The target, a DUF4440 domain-containing protein from Pseudomonadota (possibly a single domain of it): MRPTERLALVLLALAPCAPGPLHAQAPAQAAAIDEAAEKAAIRTVIADMEKAWNRGDFRGYMEGFENPGVVFVSRGRFQRDWQGTLDHYIRDYGGSVERRGTLHFYDVQVEMLAPDAAQLISRFHLDRPDTPQYGINTRLMRKIDGRWVIALNHVSAVETPDPEDPVASHR

The starting design, a 73-residue minibinder with three helices: MSKRRILDFEEFLRAYLEANREASTSNITEDNYDEAEVRRAYKKYKKALKKGGSAVDGLSYASLIAFLYFLNI

Predicted starting complex, target first:
Amino acid sequence: MRPTERLALVLLALAPCAPGPLHAQAPAQAAAIDEAAEKAAIRTVIADMEKAWNRGDFRGYMEGFENPGVVFVSRGRFQRDWQGTLDHYIRDYGGSVERRGTLHFYDVQVEMLAPDAAQLISRFHLDRPDTPQYGINTRLMRKIDGRWVIALNHVSAVETPDPEDPVASHR
Amino acid sequence: MSKRRILDFEEFLRAYLEANREASTSNITEDNYDEAEVRRAYKKYKKALKKGGSAVDGLSYASLIAFLYFLNI
């Protein structure tokens, strides 16, 4: 007579499943990857880029980026591609140490997302006479043909360091 | 050698738009630019030029603006 009375009894089947050993399944992928070694390789890419910039080797700096696929973003805009960025650096920053500045990457934080992908966030300081810059790089790293490269680079830049920036306390 | 004069805002805007074409894929024009952004850049330009120094000597206006504002590191 009232079919609706039978539906109420089905809801009693909500017995909580034991909070599973689901946490145990994660190690198979992590065990196939030496996470510490991959993070060290990624940090080496960043260090080699810094060294290349600081010797005026813009082509060597650009080798840290996926070519041609890298995406550069800043100030709410897509910037030039790999080749256009290299040409810009050579034209506008070449010719003197004062234009180029001295680049420092620090507070580098790397999080593995997949065997071939990682998130890298760091601070930067471009030490230039009268026009220093500071900020944060947010980067998607990809391992392509056995090499870690930056596939996406987002720069948030300021002229006055964030109070939490370690560089602000060296005054 | 002659001193580099300080551009007025409209002259600066034209140089800014040229530098942006050289630095990005965005097609920013006199019809769609962000005036607040360009006026902030203009204040920085005037400050840098008043300080002077060898870093800015001999640059074209487009290269000076790119040097000051279009960092993609």

The site was a largely aromatic pocket, lined by target W53, Y61, Y89, L103 and F124, with a highly charged rim. Target R75, R77 and R80 lay along one loop, while D92, E98, R99, R128 and D130 made a more mixed edge. The binder put its C-terminal L71, N72 and I73 into the pocket and paired the backbone of A23 and T25 with target R80 and F78. All structures and outcomes here are predictions, with no measured affinities behind them.

## Candidate 1: G53S

G53S scored about level with the starting design, which remained the best design so far. Binder G53, in the loop after helix 2, had no consistent contact with the target, and the serine only grazed target D130.

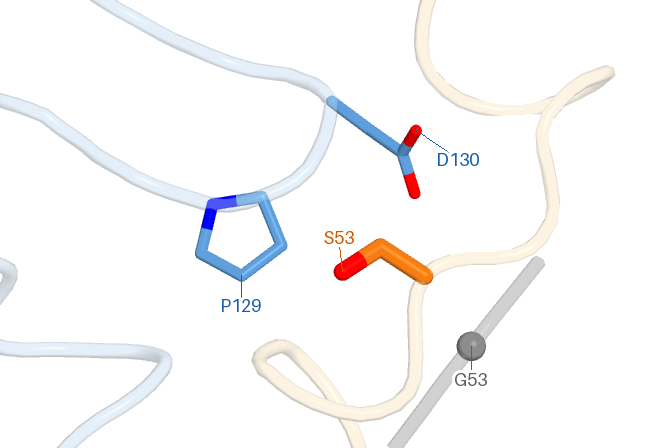
G53S near target P129 and D130, with the old side chain in gray, the new one in orange and target residues in blue. The close-ups each come from a single predicted structure, whose polar contacts are dashed; the text counts only contacts that most of the models share.

## Candidate 2: S24D+E37Y

S24D+E37Y was predicted to weaken binding. Binder S24, in a loop, had rested against target Q79, while E37 on helix 2 formed salt bridges with target R75 and R77. The variant could not be placed reliably. Tyrosine cannot keep that charge pairing, a plausible cost, though either replacement could have been responsible.

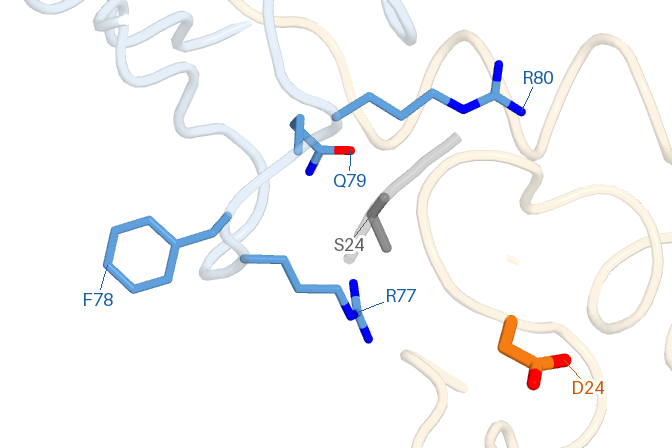
S24D laid onto the earlier pose, beside target R77, F78, Q79 and R80.

## Candidate 3: K51E+L59S

K51E+L59S scored below the starting design. Binder K51 on helix 2 had paired with target D130, and loop residue L59 had lain against target R99. No dependable pose emerged. Putting an acid opposite an aspartate and removing leucine's nonpolar surface might each have hurt.

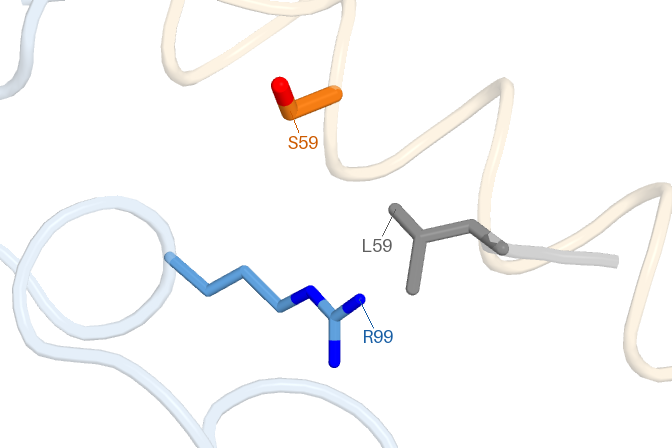
L59S superimposed on the earlier pose, with target R99.

## Candidate 4: A48F

A48F underperformed in silico. Binder A48 on helix 2 had made no lasting target contact, and the variant's placement was uncertain, so the contacts did not explain the result. A bulky ring may simply have fitted poorly where a methyl group had been.

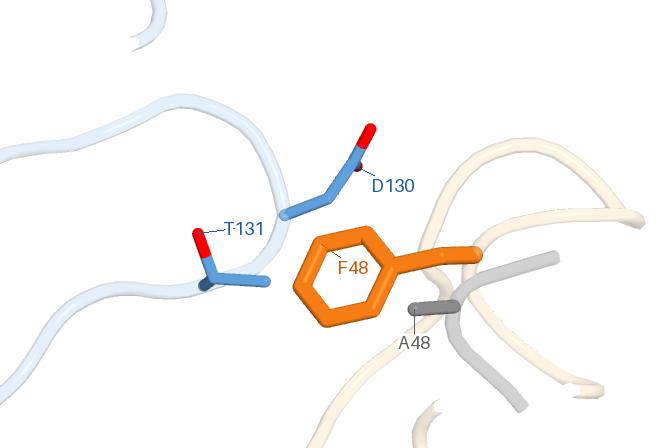
A48F overlaid on the earlier pose, near target D130 and T131.

## Candidate 5: L59Y

The predicted effect of L59Y was negative. The binder's leucine had leaned on target R99, and the tyrosine variant had no well-defined pose. Aromatic rings can stack on arginine, but this loop position perhaps suited a smaller aliphatic side chain.

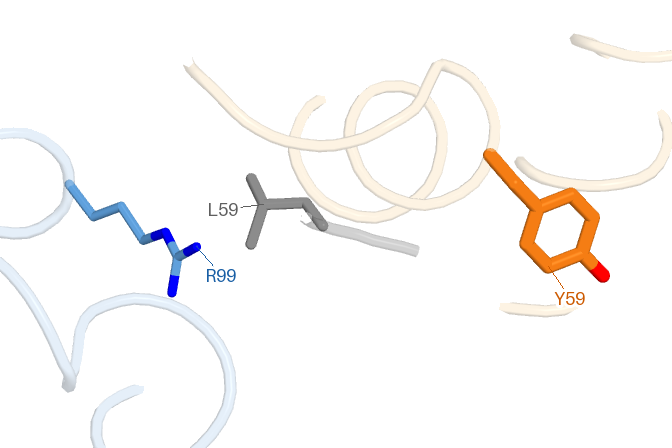
L59Y laid onto the earlier pose, next to target R99.

## Candidate 6: S24M+Y69Q

S24M+Y69Q was predicted to impair binding. Binder S24 had contacted target Q79, whereas Y69 on helix 3 only brushed target R75. Without a trustworthy model of the complex, the effect of a longer, nonpolar loop residue could not be separated from that of losing the ring.

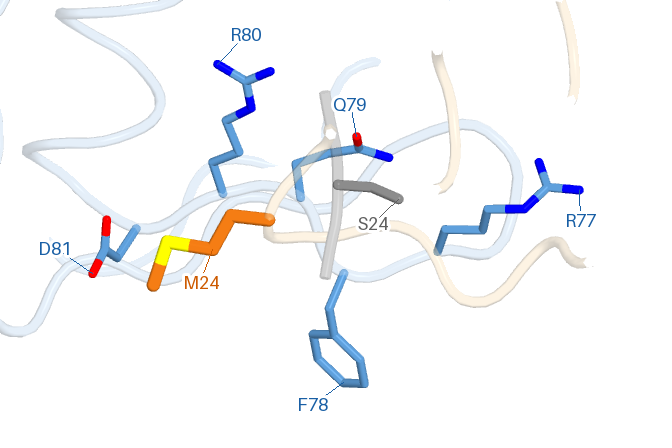
S24M superimposed on the earlier pose, along target R77 to D81.

## Candidate 7: A23G+N72E

A23G+N72E scored below the starting design, which was still the best design so far. Binder A23, at the end of helix 1, had shared a backbone hydrogen bond with target R80. In the tail, N72 had hydrogen-bonded to target S74, touched Q79 and bonded through its backbone to Y89. The new pose was uncertain. Glycine may have loosened the helix end, or a charge may have been costly at the pocket.

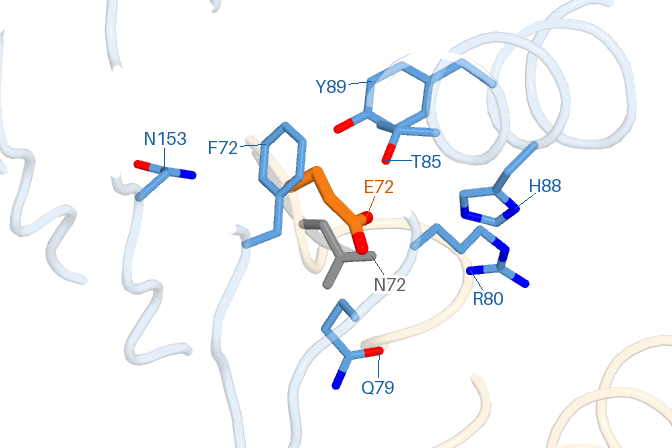
N72E among target F72, Q79, R80, T85, H88, Y89 and N153.

## Candidate 8: F67Y+Y69F

F67Y+Y69F was predicted to improve binding and became the best design so far. On helix 3, binder Y67 kept the phenylalanine's contacts with target R99 and R128, and added packing against Y93 and a hydrogen bond to T131. Binder F69 made a backbone hydrogen bond to target R75, which Y69 had only skimmed. The added hydroxyl at position 67 plausibly suited this polar edge, but neither replacement was tested alone.

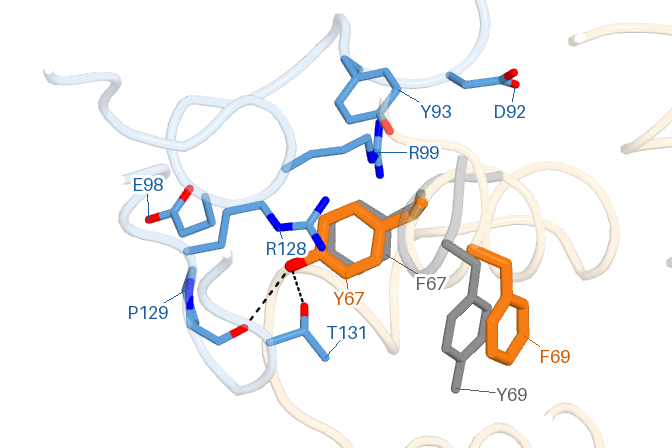
F67Y+Y69F, with target residues including Y93, R99, R128 and T131.

## Candidate 9: L59D+I73H

L59D+I73H scored far below candidate 8. Binder L59 had lain against target R99, and the terminal I73 had nestled among target W53, L103 and F105. The variant could not be positioned with confidence. A polar histidine seemed a poor match for that hydrophobic hollow, although losing the leucine may also have contributed.

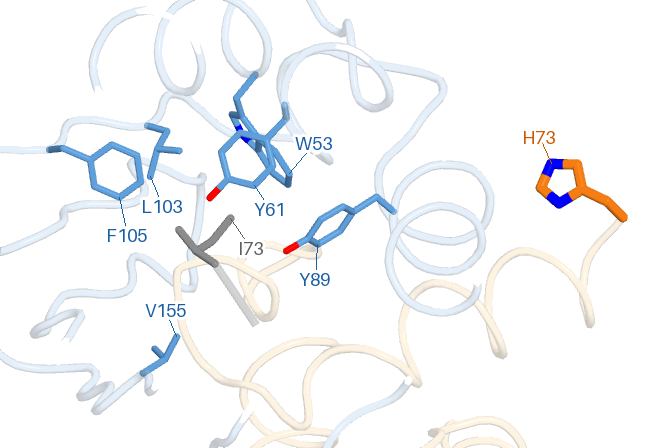
I73H overlaid on the earlier pose, among target W53, Y61, Y89, L103, F105 and V155.

## Candidate 10: G53S

G53S, now added to F67Y+Y69F, outperformed candidate 8 in silico by a wide margin and became the best design so far. The binder's glycine had lightly touched target D130, and the serine brushed both E98 and D130. Elsewhere, binder E22 gained packing against target R91 and binder A55 against target R99, while binder L71 lost contact with target L126.

These small shifts did not account for so large a gain. Serine may have restrained the loop, but since it had been neutral in candidate 1, its value apparently depended on the changes in helix 3.

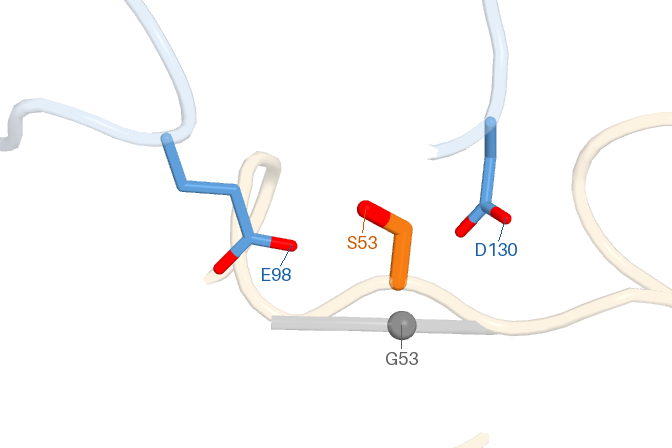
G53S beside target E98 and D130.

## Candidate 11: S63R

S63R was predicted to weaken binding sharply relative to candidate 10. Binder S63 on helix 3 had hydrogen-bonded to target D92. Arginine made a salt bridge there instead, but also pressed against the positively charged target R91. Binder A55 lost its packing with target R99, and contacts gained by binder E22, K44 and L71 did not compensate. Repulsion and bulk probably outweighed the new ion pair.

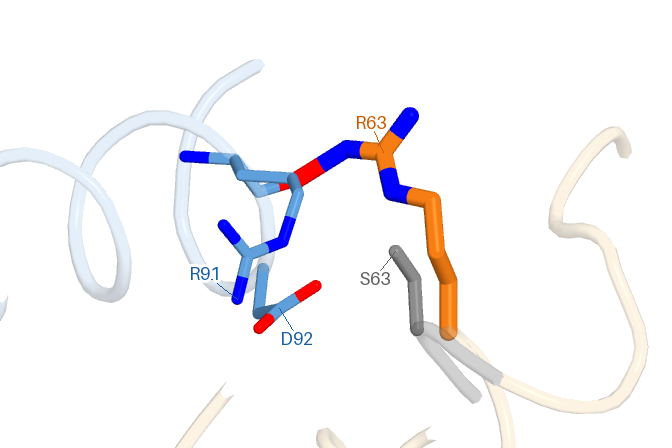
S63R with target R91 and D92.

## Candidate 12: E37A+S53N

For E37A+S53N, the predicted effect was negative. Alanine at binder position 37 gave up the salt bridge to target R77 and had no stable contact of its own. Binder N53 exchanged the serine's glancing contacts for a hydrogen bond to the backbone of target P129. The lost bridge was a reasonable suspect, but the asparagine could not be cleared.

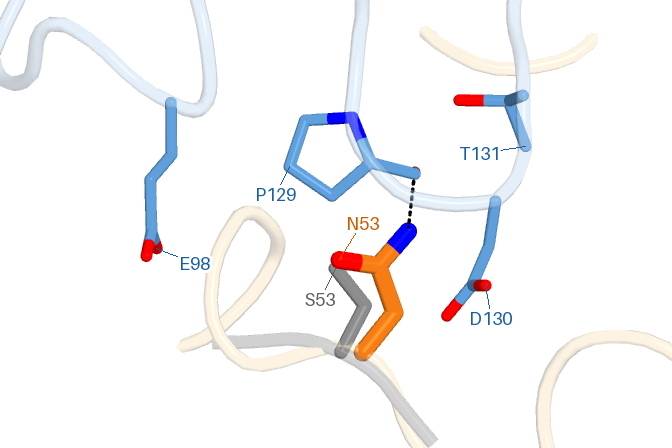
S53N near target E98, P129, D130 and T131.

## Candidate 13: A55D

A55D scored below candidate 10. Binder A55, in the loop before helix 3, had fitted against target E98 and R99. Aspartate kept the backbone hydrogen bond to R99 but brought its charge close to target E98 and D130, and binder D57 lost its own backbone bond to R99. Repulsion between the acids likely disturbed the loop.

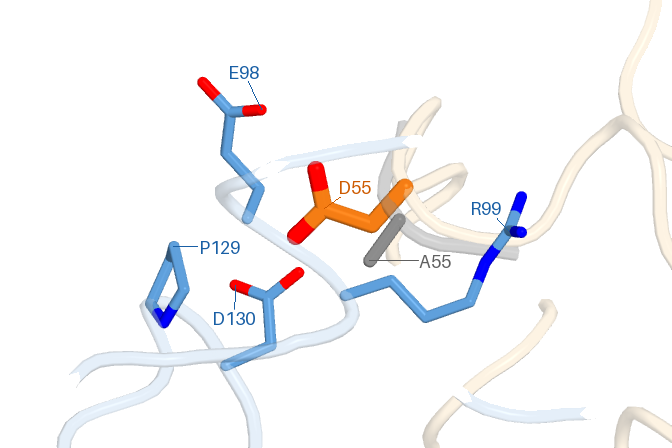
A55D among target E98, R99, P129 and D130.

## Candidate 14: E37D

E37D was predicted to impair binding. The binder kept its charge but lost the salt bridge to target R77, along with the packing of binder A55 against target R99. Aspartate is a methylene shorter than glutamate, which suggested that reach from helix 2 mattered as well as charge.

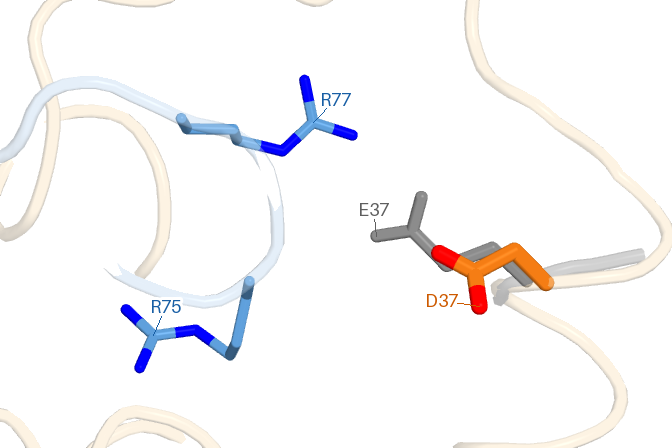
E37D with target R75 and R77.

## Candidate 15: S24E

S24E left predicted binding essentially unchanged, and candidate 10 stayed the best design so far. Binder E24 preserved the serine's contacts with target Q79 and R80, and added salt bridges to R75 and R77 and a hydrogen bond to Q79. The cost of desolvating and ordering a flexible side chain may have cancelled those gains.

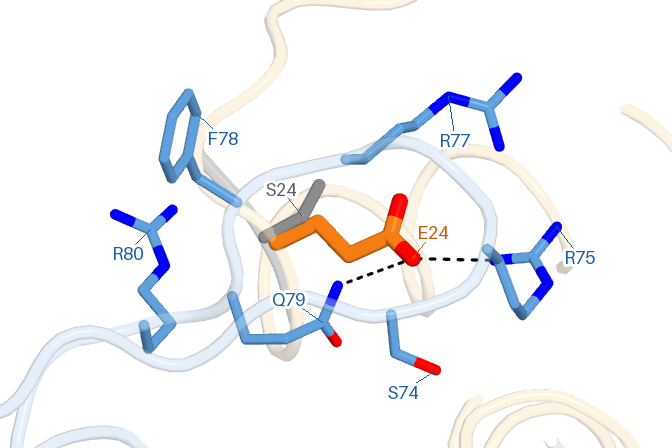
S24E beside target S74, R75, R77, F78, Q79 and R80.

## Candidate 16: R21P

R21P underperformed heavily in silico. Binder R21, late in helix 1, had made a backbone hydrogen bond to target R80, whereas proline merely sat against that residue. Binder A23 lost its backbone pairing with R80 too, and binder E22 left its salt bridge with target R91 for contacts with R77 and Q79. Proline lacks an amide hydrogen and probably distorted the helix end.

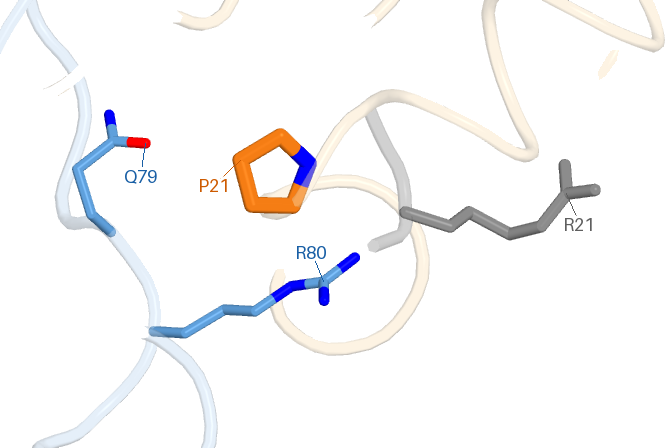
R21P next to target Q79 and R80.

## Candidate 17: N20E

N20E was predicted to strengthen binding over candidate 10 and was kept. Binder N20 on helix 1 had scarcely reached target R77. Glutamate lay against it and formed salt bridges with both R75 and R77, although binder E22 lost its packing with target R91. A longer, acidic side chain appeared to complement this basic loop.

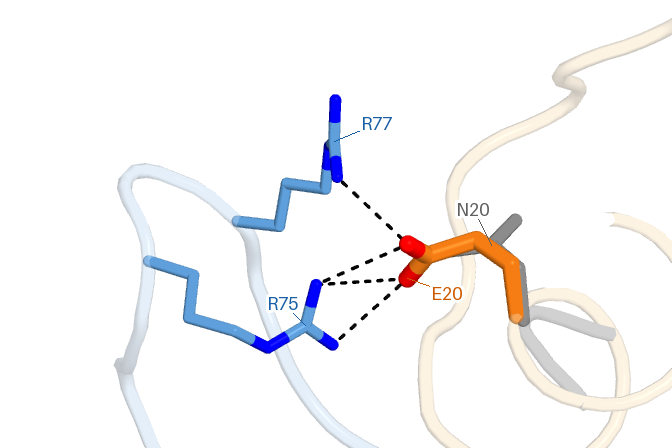
N20E with target R75 and R77.

## The final design and what the target favored

Candidate 17, carrying N20E+G53S+F67Y+Y69F, was the best overall. It scored far above the starting design, and its interface was modelled with confidence.

Its sequence: MSKRRILDFEEFLRAYLEAEREASTSNITEDNYDEAEVRRAYKKYKKALKKGSSAVDGLSYASLIAYLFFLNI

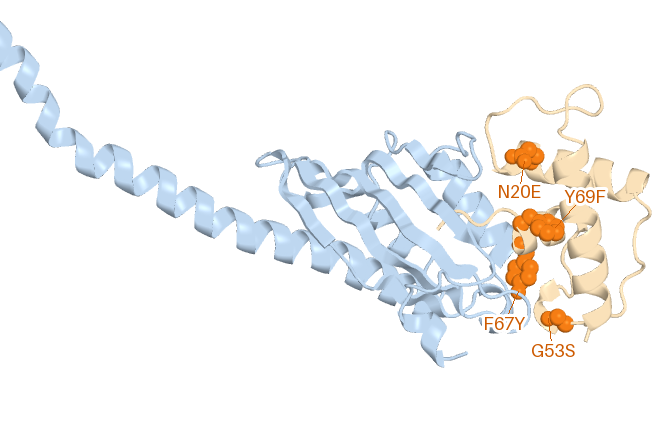
The final complex, with the target in pale blue, the binder in pale orange and side chains that differ from the start as orange spheres.

The predictions favored a binder that filled the pocket with a hydrophobic tail. Binder I73 lay among target W53, Y61, L103 and F124, binder L71 met target Y93, F124 and Q133, and the neutral N72 sat between them. The target's basic loop was best matched by glutamates at binder positions 20 and 37, together with an undistorted backbone from 21 to 25 running along target F78 and R80. A glutamate at binder position 24 brought no net benefit.

At the mixed edge, the preferred binder residues were tyrosine at 67, paired with phenylalanine at 69, leucine at 59, and small, uncharged side chains at 53, 55 and 63. Serine at 53 helped only once the aromatic pair had changed.

The predictions argued against proline at binder position 21, a shorter acid at 37, bulky rings at 48 or 59, and charges facing their own kind at 55 or 63. Glutamate at 72 and histidine at 73 also looked unfavorable, though each was seen only alongside another replacement.